# Reading an antibody interface with a YlzJ-like protein

The target is a YlzJ-like protein, or possibly one domain of it: MISEEQLDLYRVESTLLRVIRDVSPANDVRGIVVAWDDESVLIRKKNRRVVKLSRGYVYQPHGDERPPEYMLPQEPIEPDTVSDDDE

The starting binder is an antibody Fv: VH: QVQLVQSGAEVKKPGSSVKVSCKASGGTFTRSSFHWVRQAPGQGLEWIGRIDAENGNTNYNQKFKGRATITADKSTSTAYMELSSLRSEDTAVYYCARYPDYGRIPAIYWGQGTLVTVSS VL: QIQLTQSPSSLSASVGDRVTITCSASSSVDDVYWYQQKPGKAPKAWIYYTNFLASGVPSRFSGSGSGTDYTLTISSLQPEDFATYYCQQEKSDPYTFGGGTKVEIK

A model of the two together, with the target as the first chain:
């Protein structure tokens, strides 16, 4: 569960979050923290609506990479022999 | 489960001061803020100010600037509001209200109210 | 200072009626909070963040609105709902309340 300290930091900074519920990106919620209790977090979405989400979900800044355990399965990528500049 | 018990009713003369107490139990005192709100007889609610019980920071309604002083005592879990230079229009029920930790879903608890009567 | 104007100031209604109370702000606010107060008692938190019911509040209560215009609705009035309801804003200091709406027995 996300800690009280981290929730308060996100609230004070109005950090735009990605809330990850499962491996499907279509089920993500984006918004800022407005309030929480022991089990729930209230998120204000771009359309100004507030939604009540489980505190057990993954809360991360929107720009961060999704954790690997929440990525959809994908085919193995072969090693690339070109330089990093070509990628 | 949070309970706020306020001091008893007071009758005061114009020009004097009153200090109302608000003792909190059933929660973490320092992870909250305490607001003071008054209600004149037959009238609506008027915000006086607040104190952050964690750091002691206060904010006041400008209407009461210079007359209201809000304090908190961590050792007794008690918030106080003092109003000086009393006038008859200060006759009201004074409420304390506890707001939970910053960012917590507002489970706001109110004290029972303290009637302050100012009459000559 | 943001002023909140409630309408109506009082109303008479029968058990089972649908009741709507409005709260208009003098400038835009993010949310409105609602309190219920019965005679001789302290106010109780009723609705927070415009549309979330406080713990123990019956589902016949709802809130809505945005910007300057907010409402509290009781879908089917019950005997225990006869009280005065206040809206409040927290966008800026001083916190301000509406003048109240007294809901009385018809």

Numbering is sequential along each chain, without an antibody scheme. Binder residues are marked VH or VL.

The target site spans strands bearing Val34, Ala35, Trp36, Leu42 and Val50, with basic Arg44, Arg48 and Lys52. Loops add Asp37, Asp38 and Arg55, and helical positions add Glu4, Asp8 and Arg11. At the start, the binder's CDR-H3 lies against target Trp36, CDR-L2 covers the hydrophobic patch around target Leu42, and CDR-L1 pairs its aspartates with target Arg44 and Arg48.

All structures and binding outcomes here are computed predictions, not measurements. Each candidate is built from and compared with the incumbent, the best design so far.

## 1. VH Y102V/G103A/R104N and VL D30F

Is the VH Y102V/G103A/R104N plus VL D30F candidate predicted to bind worse than the start? Yes, far worse. Originally, VH Tyr102 grazes the target, and VH Gly103 hydrogen-bonds to target Trp36, backbone to backbone. VH Arg104 forms salt bridges with target Glu4 and Asp38, as VL Asp30 does with target Arg48. Removing those binder charges may be costly, but the candidate cannot be placed reliably, so the cause is uncertain. The start remains the incumbent.

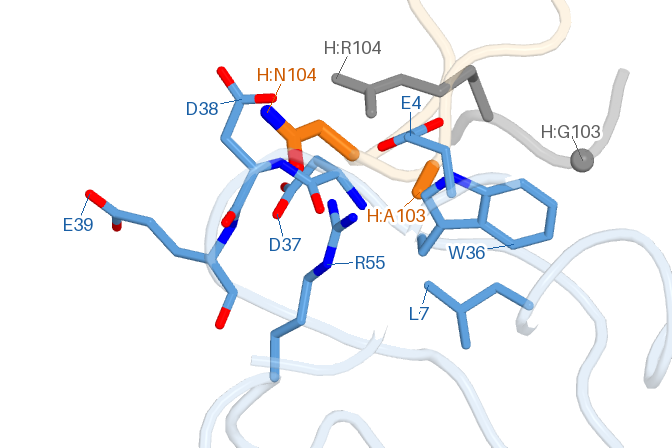
VH R104N and G103A are laid onto the earlier pose, with old side chains gray, new ones orange and target residues, including Glu4, Trp36 and Asp38, blue. Throughout, dashed lines are the polar contacts of just the one model drawn; some don't hold up in repeat predictions, and the text doesn't count them.

## 2. VH G103M/R104N

If the binder carried VH G103M/R104N, would predicted binding strengthen? No, it would weaken sharply, so the incumbent stays. No dependable pose emerges. Methionine adds bulk where the backbones meet, while asparagine is shorter than arginine and has no charge to offer the target's acids. Either substitution could be responsible.

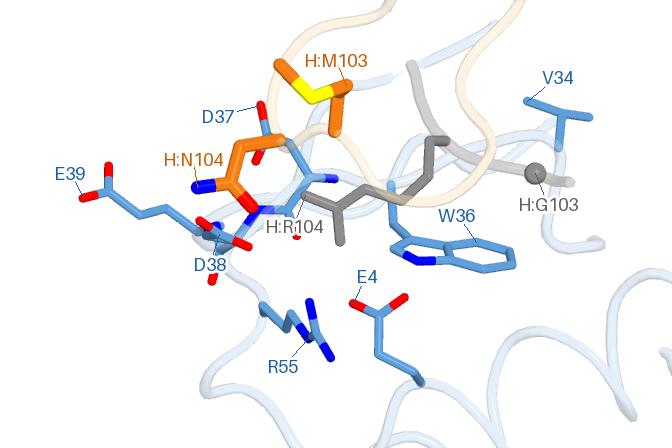
VH R104N and G103M are overlaid on the earlier pose beside target Glu4, Trp36 and Asp38.

## 3. VL Y48F/F52N

How does VL Y48F/F52N rate as a change to predicted binding? Harmful, most likely, and it is dropped. In the framework, VL Tyr48 only brushes target Leu42 and Lys52, whereas phenylalanine settles against Leu42. VL Phe52 rests on target Leu42, Val50 and Lys52, and asparagine trades this for a hydrogen bond to the Val50 backbone. That bond may not repay the lost packing, though the substitutions are not separated.

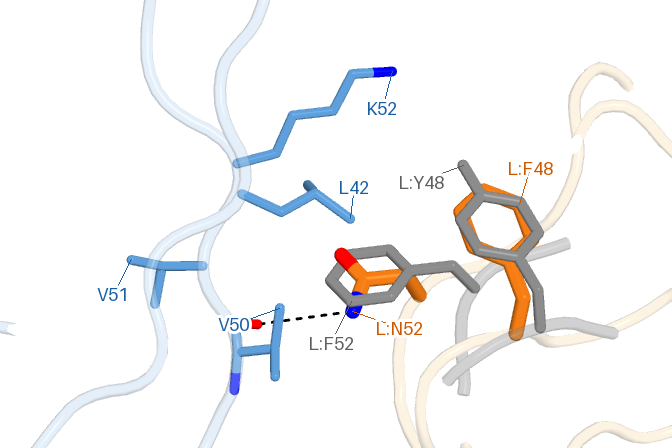
VL F52N and Y48F appear with target Leu42, Val50, Val51 and Lys52.

## 4. VH R31H/G103E and VL D30Q/Y49M

Is VH R31H/G103E with VL D30Q/Y49M expected to bind worse than the incumbent? Yes, much worse, and it is set aside. VH Arg31 only skims target Glu4, but VL Tyr49 lies against target Val34, Ala35 and Leu42. The candidate gives up that ring, VH Gly103 and the VL Asp30 charge together. Its placement is too uncertain to show which loss matters.

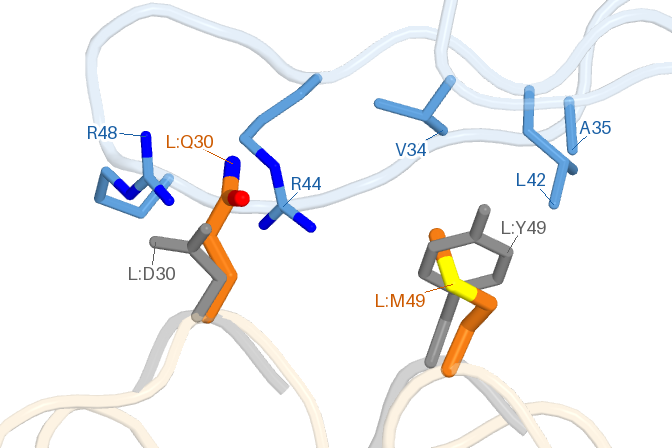
VL Y49M and D30Q are superimposed on the earlier pose near target Val34, Leu42 and Arg48.

## 5. VL N51Q

Would VL N51Q make modelled binding stronger? Yes, and this candidate becomes the incumbent. VL Asn51, in CDR-L2, has no lasting target contact. Glutamine keeps the amide but is a methylene longer, and it just reaches target Val50. The extra reach may help, although so light a touch is a thin explanation.

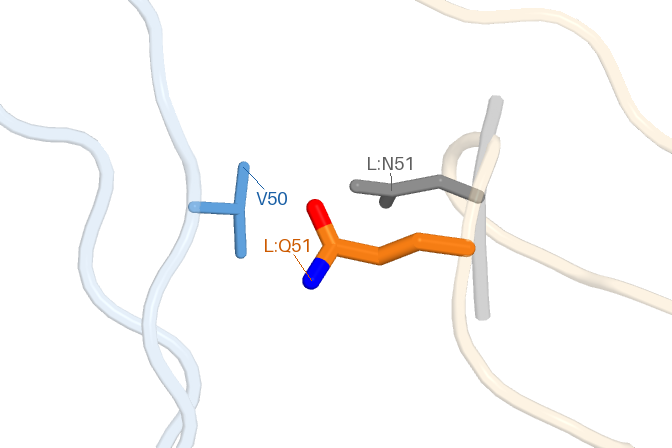
VL N51Q is shown beside target Val50.

## 6. VH E54D/G103R/R104P and VL Q51S

How should VH E54D/G103R/R104P with VL Q51S be rated? Very harmful to predicted binding, most likely, so the incumbent holds. VH Glu54, in CDR-H2, has no regular contact to lose, and VL Gln51 has only its light one. Proline at VH 104 removes the charge facing target Glu4 and Asp38 and restricts the backbone, next to a newly bulky VH 103. CDR-H3 is the likelier culprit, but no trustworthy pose confirms this.

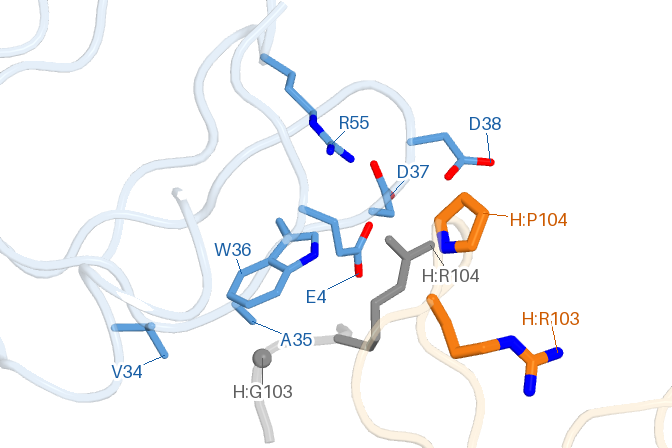
VH R104P and G103R are laid onto the earlier pose near target Glu4, Trp36 and Asp38.

## 7. VL F52A

Is VL F52A predicted to bind worse than the incumbent? Yes, far worse, and phenylalanine stays. Its ring covers target Leu42, Val50 and Lys52, while alanine reaches only Leu42. Elsewhere, VL Asp30 exchanges its salt bridge with target Arg48 for a backbone hydrogen bond, and VL Tyr49 and Gln51 gain packing on target Ala35 and Arg49, respectively. This lone substitution suggests that the strand surface needs a broad side chain over it.

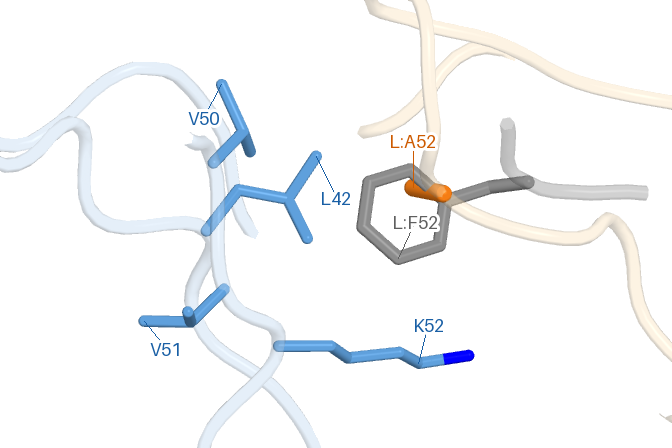
VL F52A is drawn with target Leu42, Val50, Val51 and Lys52.

## 8. VH Y102D and VL E90R

With VH Y102D and VL E90R, would computed binding get stronger? Yes, and both are carried forward. In the incumbent, VH Tyr102 leans on target Arg11, whereas aspartate makes only glancing contact with target Asp8, Arg11 and Trp36. VL 90, in CDR-L3, has no persistent target contact before or after. An acid near Arg11 might be favorable, but no salt bridge appears, and the contacts do not explain the gain.

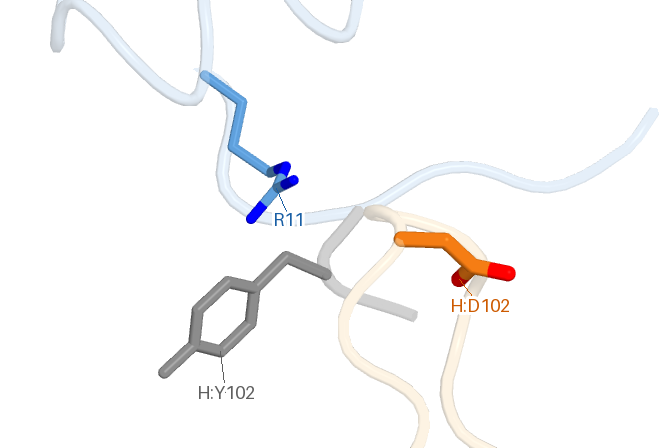
VH Y102D appears next to target Arg11.

## 9. VH D102F/G103V and VL Y48W/Y49I

What is the predicted verdict on VH D102F/G103V with VL Y48W/Y49I? Very harmful, most likely, and none is kept. Valine puts a branched side chain where VH Gly103 meets target Trp36, and isoleucine replaces the VL Tyr49 ring on target Val34 and Leu42. The other substitutions enlarge residues that scarcely contact the target. Crowding is plausible, but there is no reliable pose to inspect.

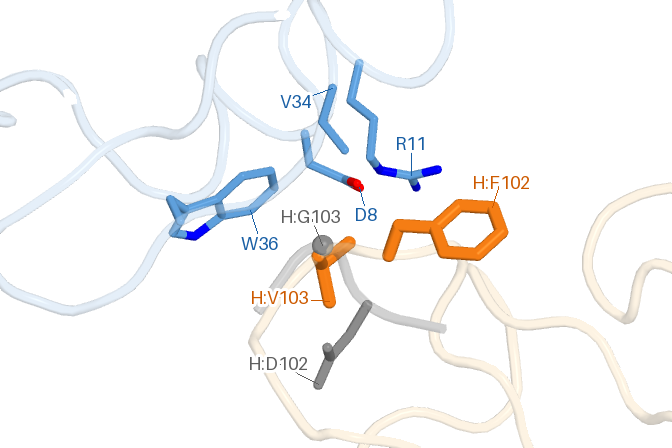
VH G103V and D102F are shown with target Asp8, Arg11, Val34 and Trp36.

## 10. VH R104F/I105Y

Is VH R104F/I105Y modelled as a worse binder than the incumbent? Yes, by a wide margin, so it is discarded. VH Ile105 nestles among target Ala35, Trp36, Asp37 and Leu42, and shares a backbone hydrogen bond with Trp36. Tyrosine may be too large there, and phenylalanine cannot reproduce the salt bridges of VH Arg104. With the candidate's position unresolved, both reasons remain inferences.

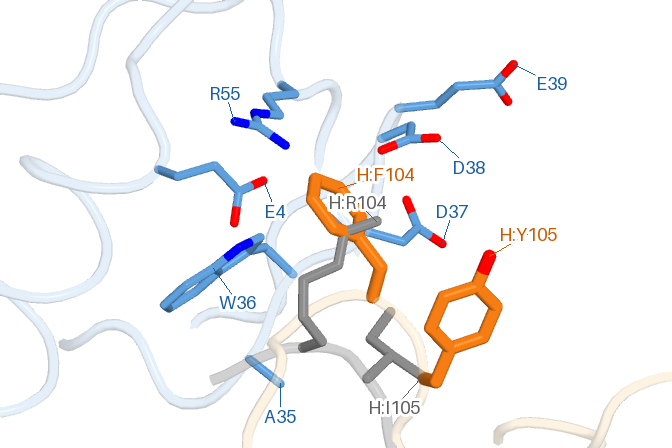
VH R104F and I105Y are overlaid on the earlier pose beside target Glu4, Ala35, Trp36 and Asp38.

## 11. VH G103F and VL D30R/Y49G/F52R

Would VH G103F with VL D30R/Y49G/F52R strengthen predicted binding? No, it would weaken greatly, leaving the incumbent in place. The candidate removes the CDR-L2 rings from the hydrophobic patch and adds bulk at VH 103. It also puts arginines at positions that faced target Arg48 and Lys52, which could cause repulsion. No convincing pose is found.

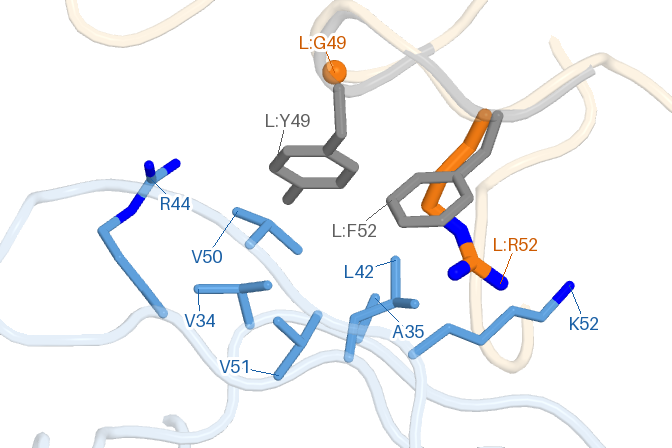
VL F52R and Y49G are set on the earlier pose near target Val34, Leu42, Val50 and Lys52.

## 12. VH D102Q/R104N and VL Y49W/F52D

How does VH D102Q/R104N with VL Y49W/F52D rate for expected binding? Most likely very harmful, and it is not adopted. VH Asp102 has little contact to lose, but the VH Arg104 charge is gone again. Tryptophan enlarges VL 49, and aspartate puts a charge where VL Phe52 covers target Leu42, Val50, Val51 and Lys52. The complex is too uncertain to apportion blame.

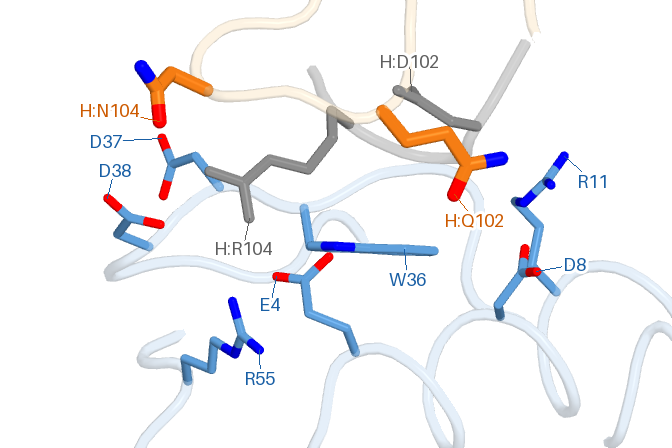
VH R104N and D102Q are placed on the earlier pose with target Glu4, Arg11, Trp36 and Asp38.

## 13. VH G103R

Is VH G103R alone predicted to bind worse than the incumbent? Yes, far worse, so glycine stays. Arginine keeps the backbone hydrogen bond to target Trp36, packs against Trp36 and Arg11, and forms a salt bridge with target Asp8. However, it also brings its positive charge close to Arg11.

Meanwhile, VH Arg31 loses its own salt bridge with Asp8 and its proximity to Arg11, VH Arg104 stops packing on target Glu4, and VL Tyr48 gains a hydrogen bond to target Lys52. New contacts need not mean a better design. Every candidate replacing this glycine fares badly, suggesting that a side chain disturbs the fit, though only arginine is tested alone.

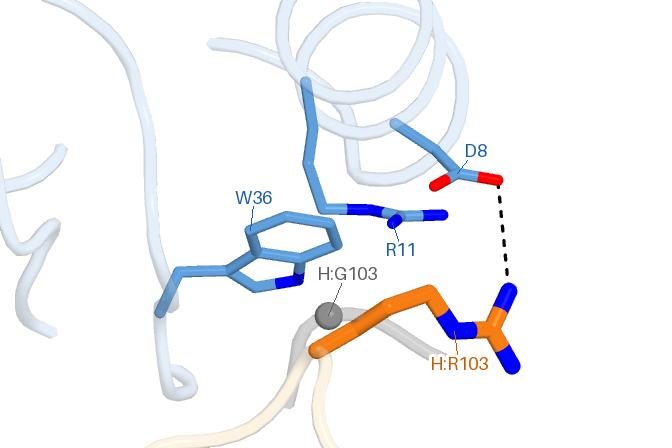
VH G103R is drawn with target Asp8, Arg11 and Trp36.

## 14. VL D30K

If the binder carried VL D30K, would modelled binding improve? No, it would weaken, and aspartate is retained. VL Asp30 pairs with target Arg48. With lysine, the binder adopts a different pose, in which the new residue forms a salt bridge with target Glu4 and rests on Trp36. Reversing the charge probably makes the original position beside the target's arginines less favorable.

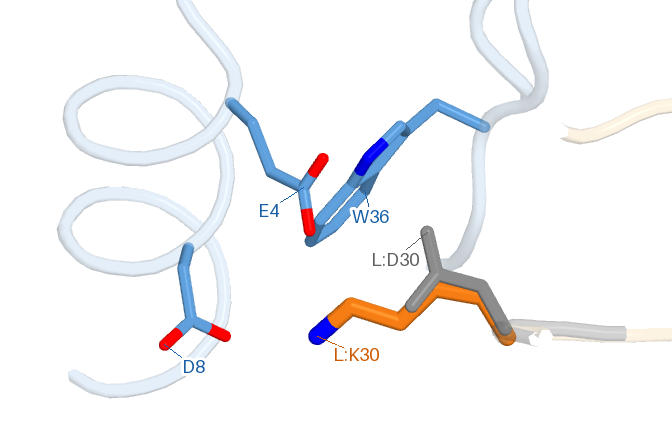
VL D30K appears with target Glu4, Asp8 and Trp36, with the old binder laid onto the new pose.

## 15. VH Y99I/A107V/I108P and VL Y95W

How does VH Y99I/A107V/I108P with VL Y95W rate for predicted binding? Beneficial, most likely, and it becomes the incumbent. None of these CDR-H3 and CDR-L3 positions consistently touches the target, before or after. Elsewhere, VL Tyr48 gains a hydrogen bond to target Lys52, while VH Arg31 loses its salt bridge with target Asp8 and VH Ile105 its packing on target Ala35. The substitutions may reshape or stiffen the loops, but the contacts give no clear explanation.

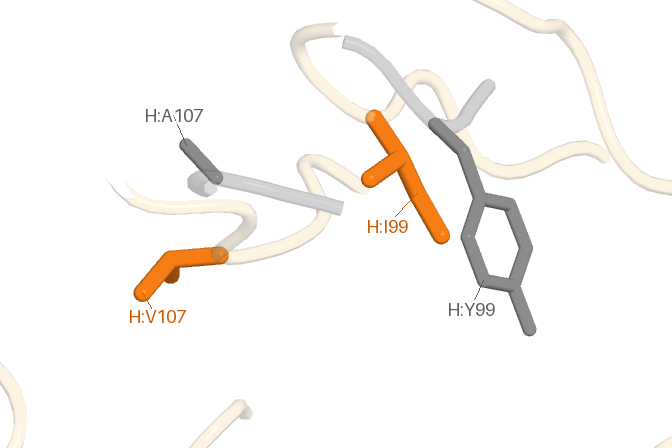
VH Y99I and A107V are shown, with no target residue near enough to draw.

## 16. VH V107I

Is VH V107I expected to bind worse than the incumbent? No, they are comparable, and valine stays. Neither side chain keeps contact with the target. Both are branched and hydrophobic, so the loop probably accommodates them similarly.

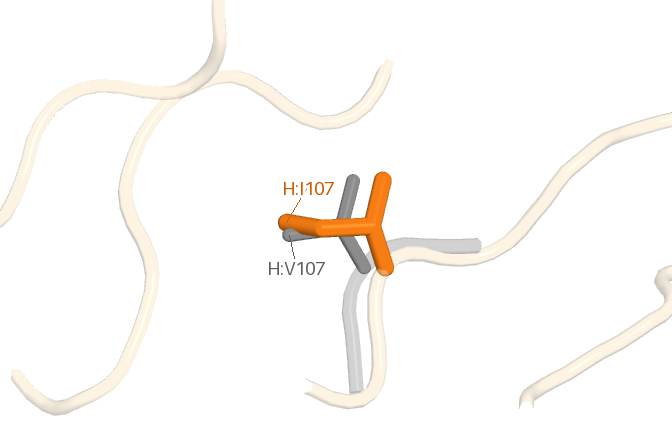
VH V107I is shown, with no target residue within drawing range.

## 17. VL Y49F/F52Y

Would VL Y49F/F52Y make predicted binding stronger? No, it would stay about the same, so the incumbent remains. VL Phe49 keeps the packing on target Val34 and Leu42 and adds Val50. VL Tyr52 still covers target Val50, Val51 and Lys52, and adds hydrogen bonds to the Val50 and Lys52 backbone. VH Arg31 also regains its salt bridge with target Asp8. The rings seem to matter more than which bears the hydroxyl.

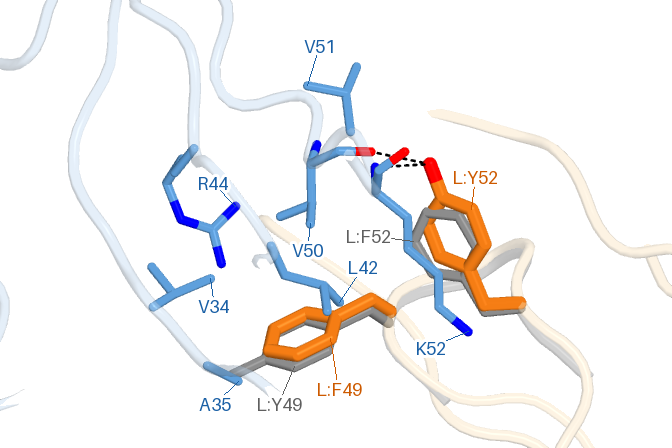
VL Y49F and F52Y appear with target Val34, Leu42, Val50 and Lys52.

## The final design and what the target wants

The best design is candidate 15, predicted to bind far better than the start. It carries VH Y99I/Y102D/A107V/I108P and VL N51Q/E90R/Y95W.

Its sequence is: VH: QVQLVQSGAEVKKPGSSVKVSCKASGGTFTRSSFHWVRQAPGQGLEWIGRIDAENGNTNYNQKFKGRATITADKSTSTAYMELSSLRSEDTAVYYCARIPDDGRIPVPYWGQGTLVTVSS VL: QIQLTQSPSSLSASVGDRVTITCSASSSVDDVYWYQQKPGKAPKAWIYYTQFLASGVPSRFSGSGSGTDYTLTISSLQPEDFATYYCQQRKSDPWTFGGGTKVEIK

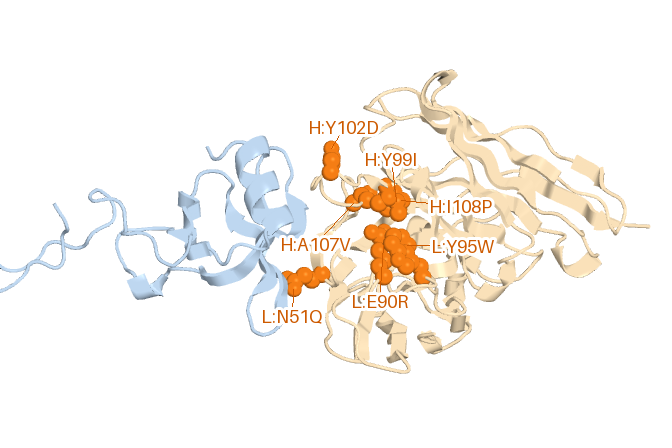
The whole final complex has the target in pale blue, the binder in pale orange and the side chains that differ from the start as orange spheres.

In CDR-H3, the predictions favor glycine at VH 103 and isoleucine at VH 105, both bonded through their backbones to target Trp36, with arginine at VH 104 pairing with target Glu4 and Asp38. The case for glycine is the most direct, since its neighbors change only alongside other substitutions.

In VL, they favor aromatic rings at 49 and 52 over the target's hydrophobic strands, with firmer evidence at 52, and acids at 30 and 31 facing target Arg48 and Arg44, although 31 is never varied. VL Tyr48 supports this surface through target Leu42 and Lys52.

The predictions argue against adding a side chain at VH 103, removing the charge at VH 104, shrinking VL 52 or making VL 30 positive. The modelled gains come from keeping this core and adjusting positions at its rim or away from direct contact.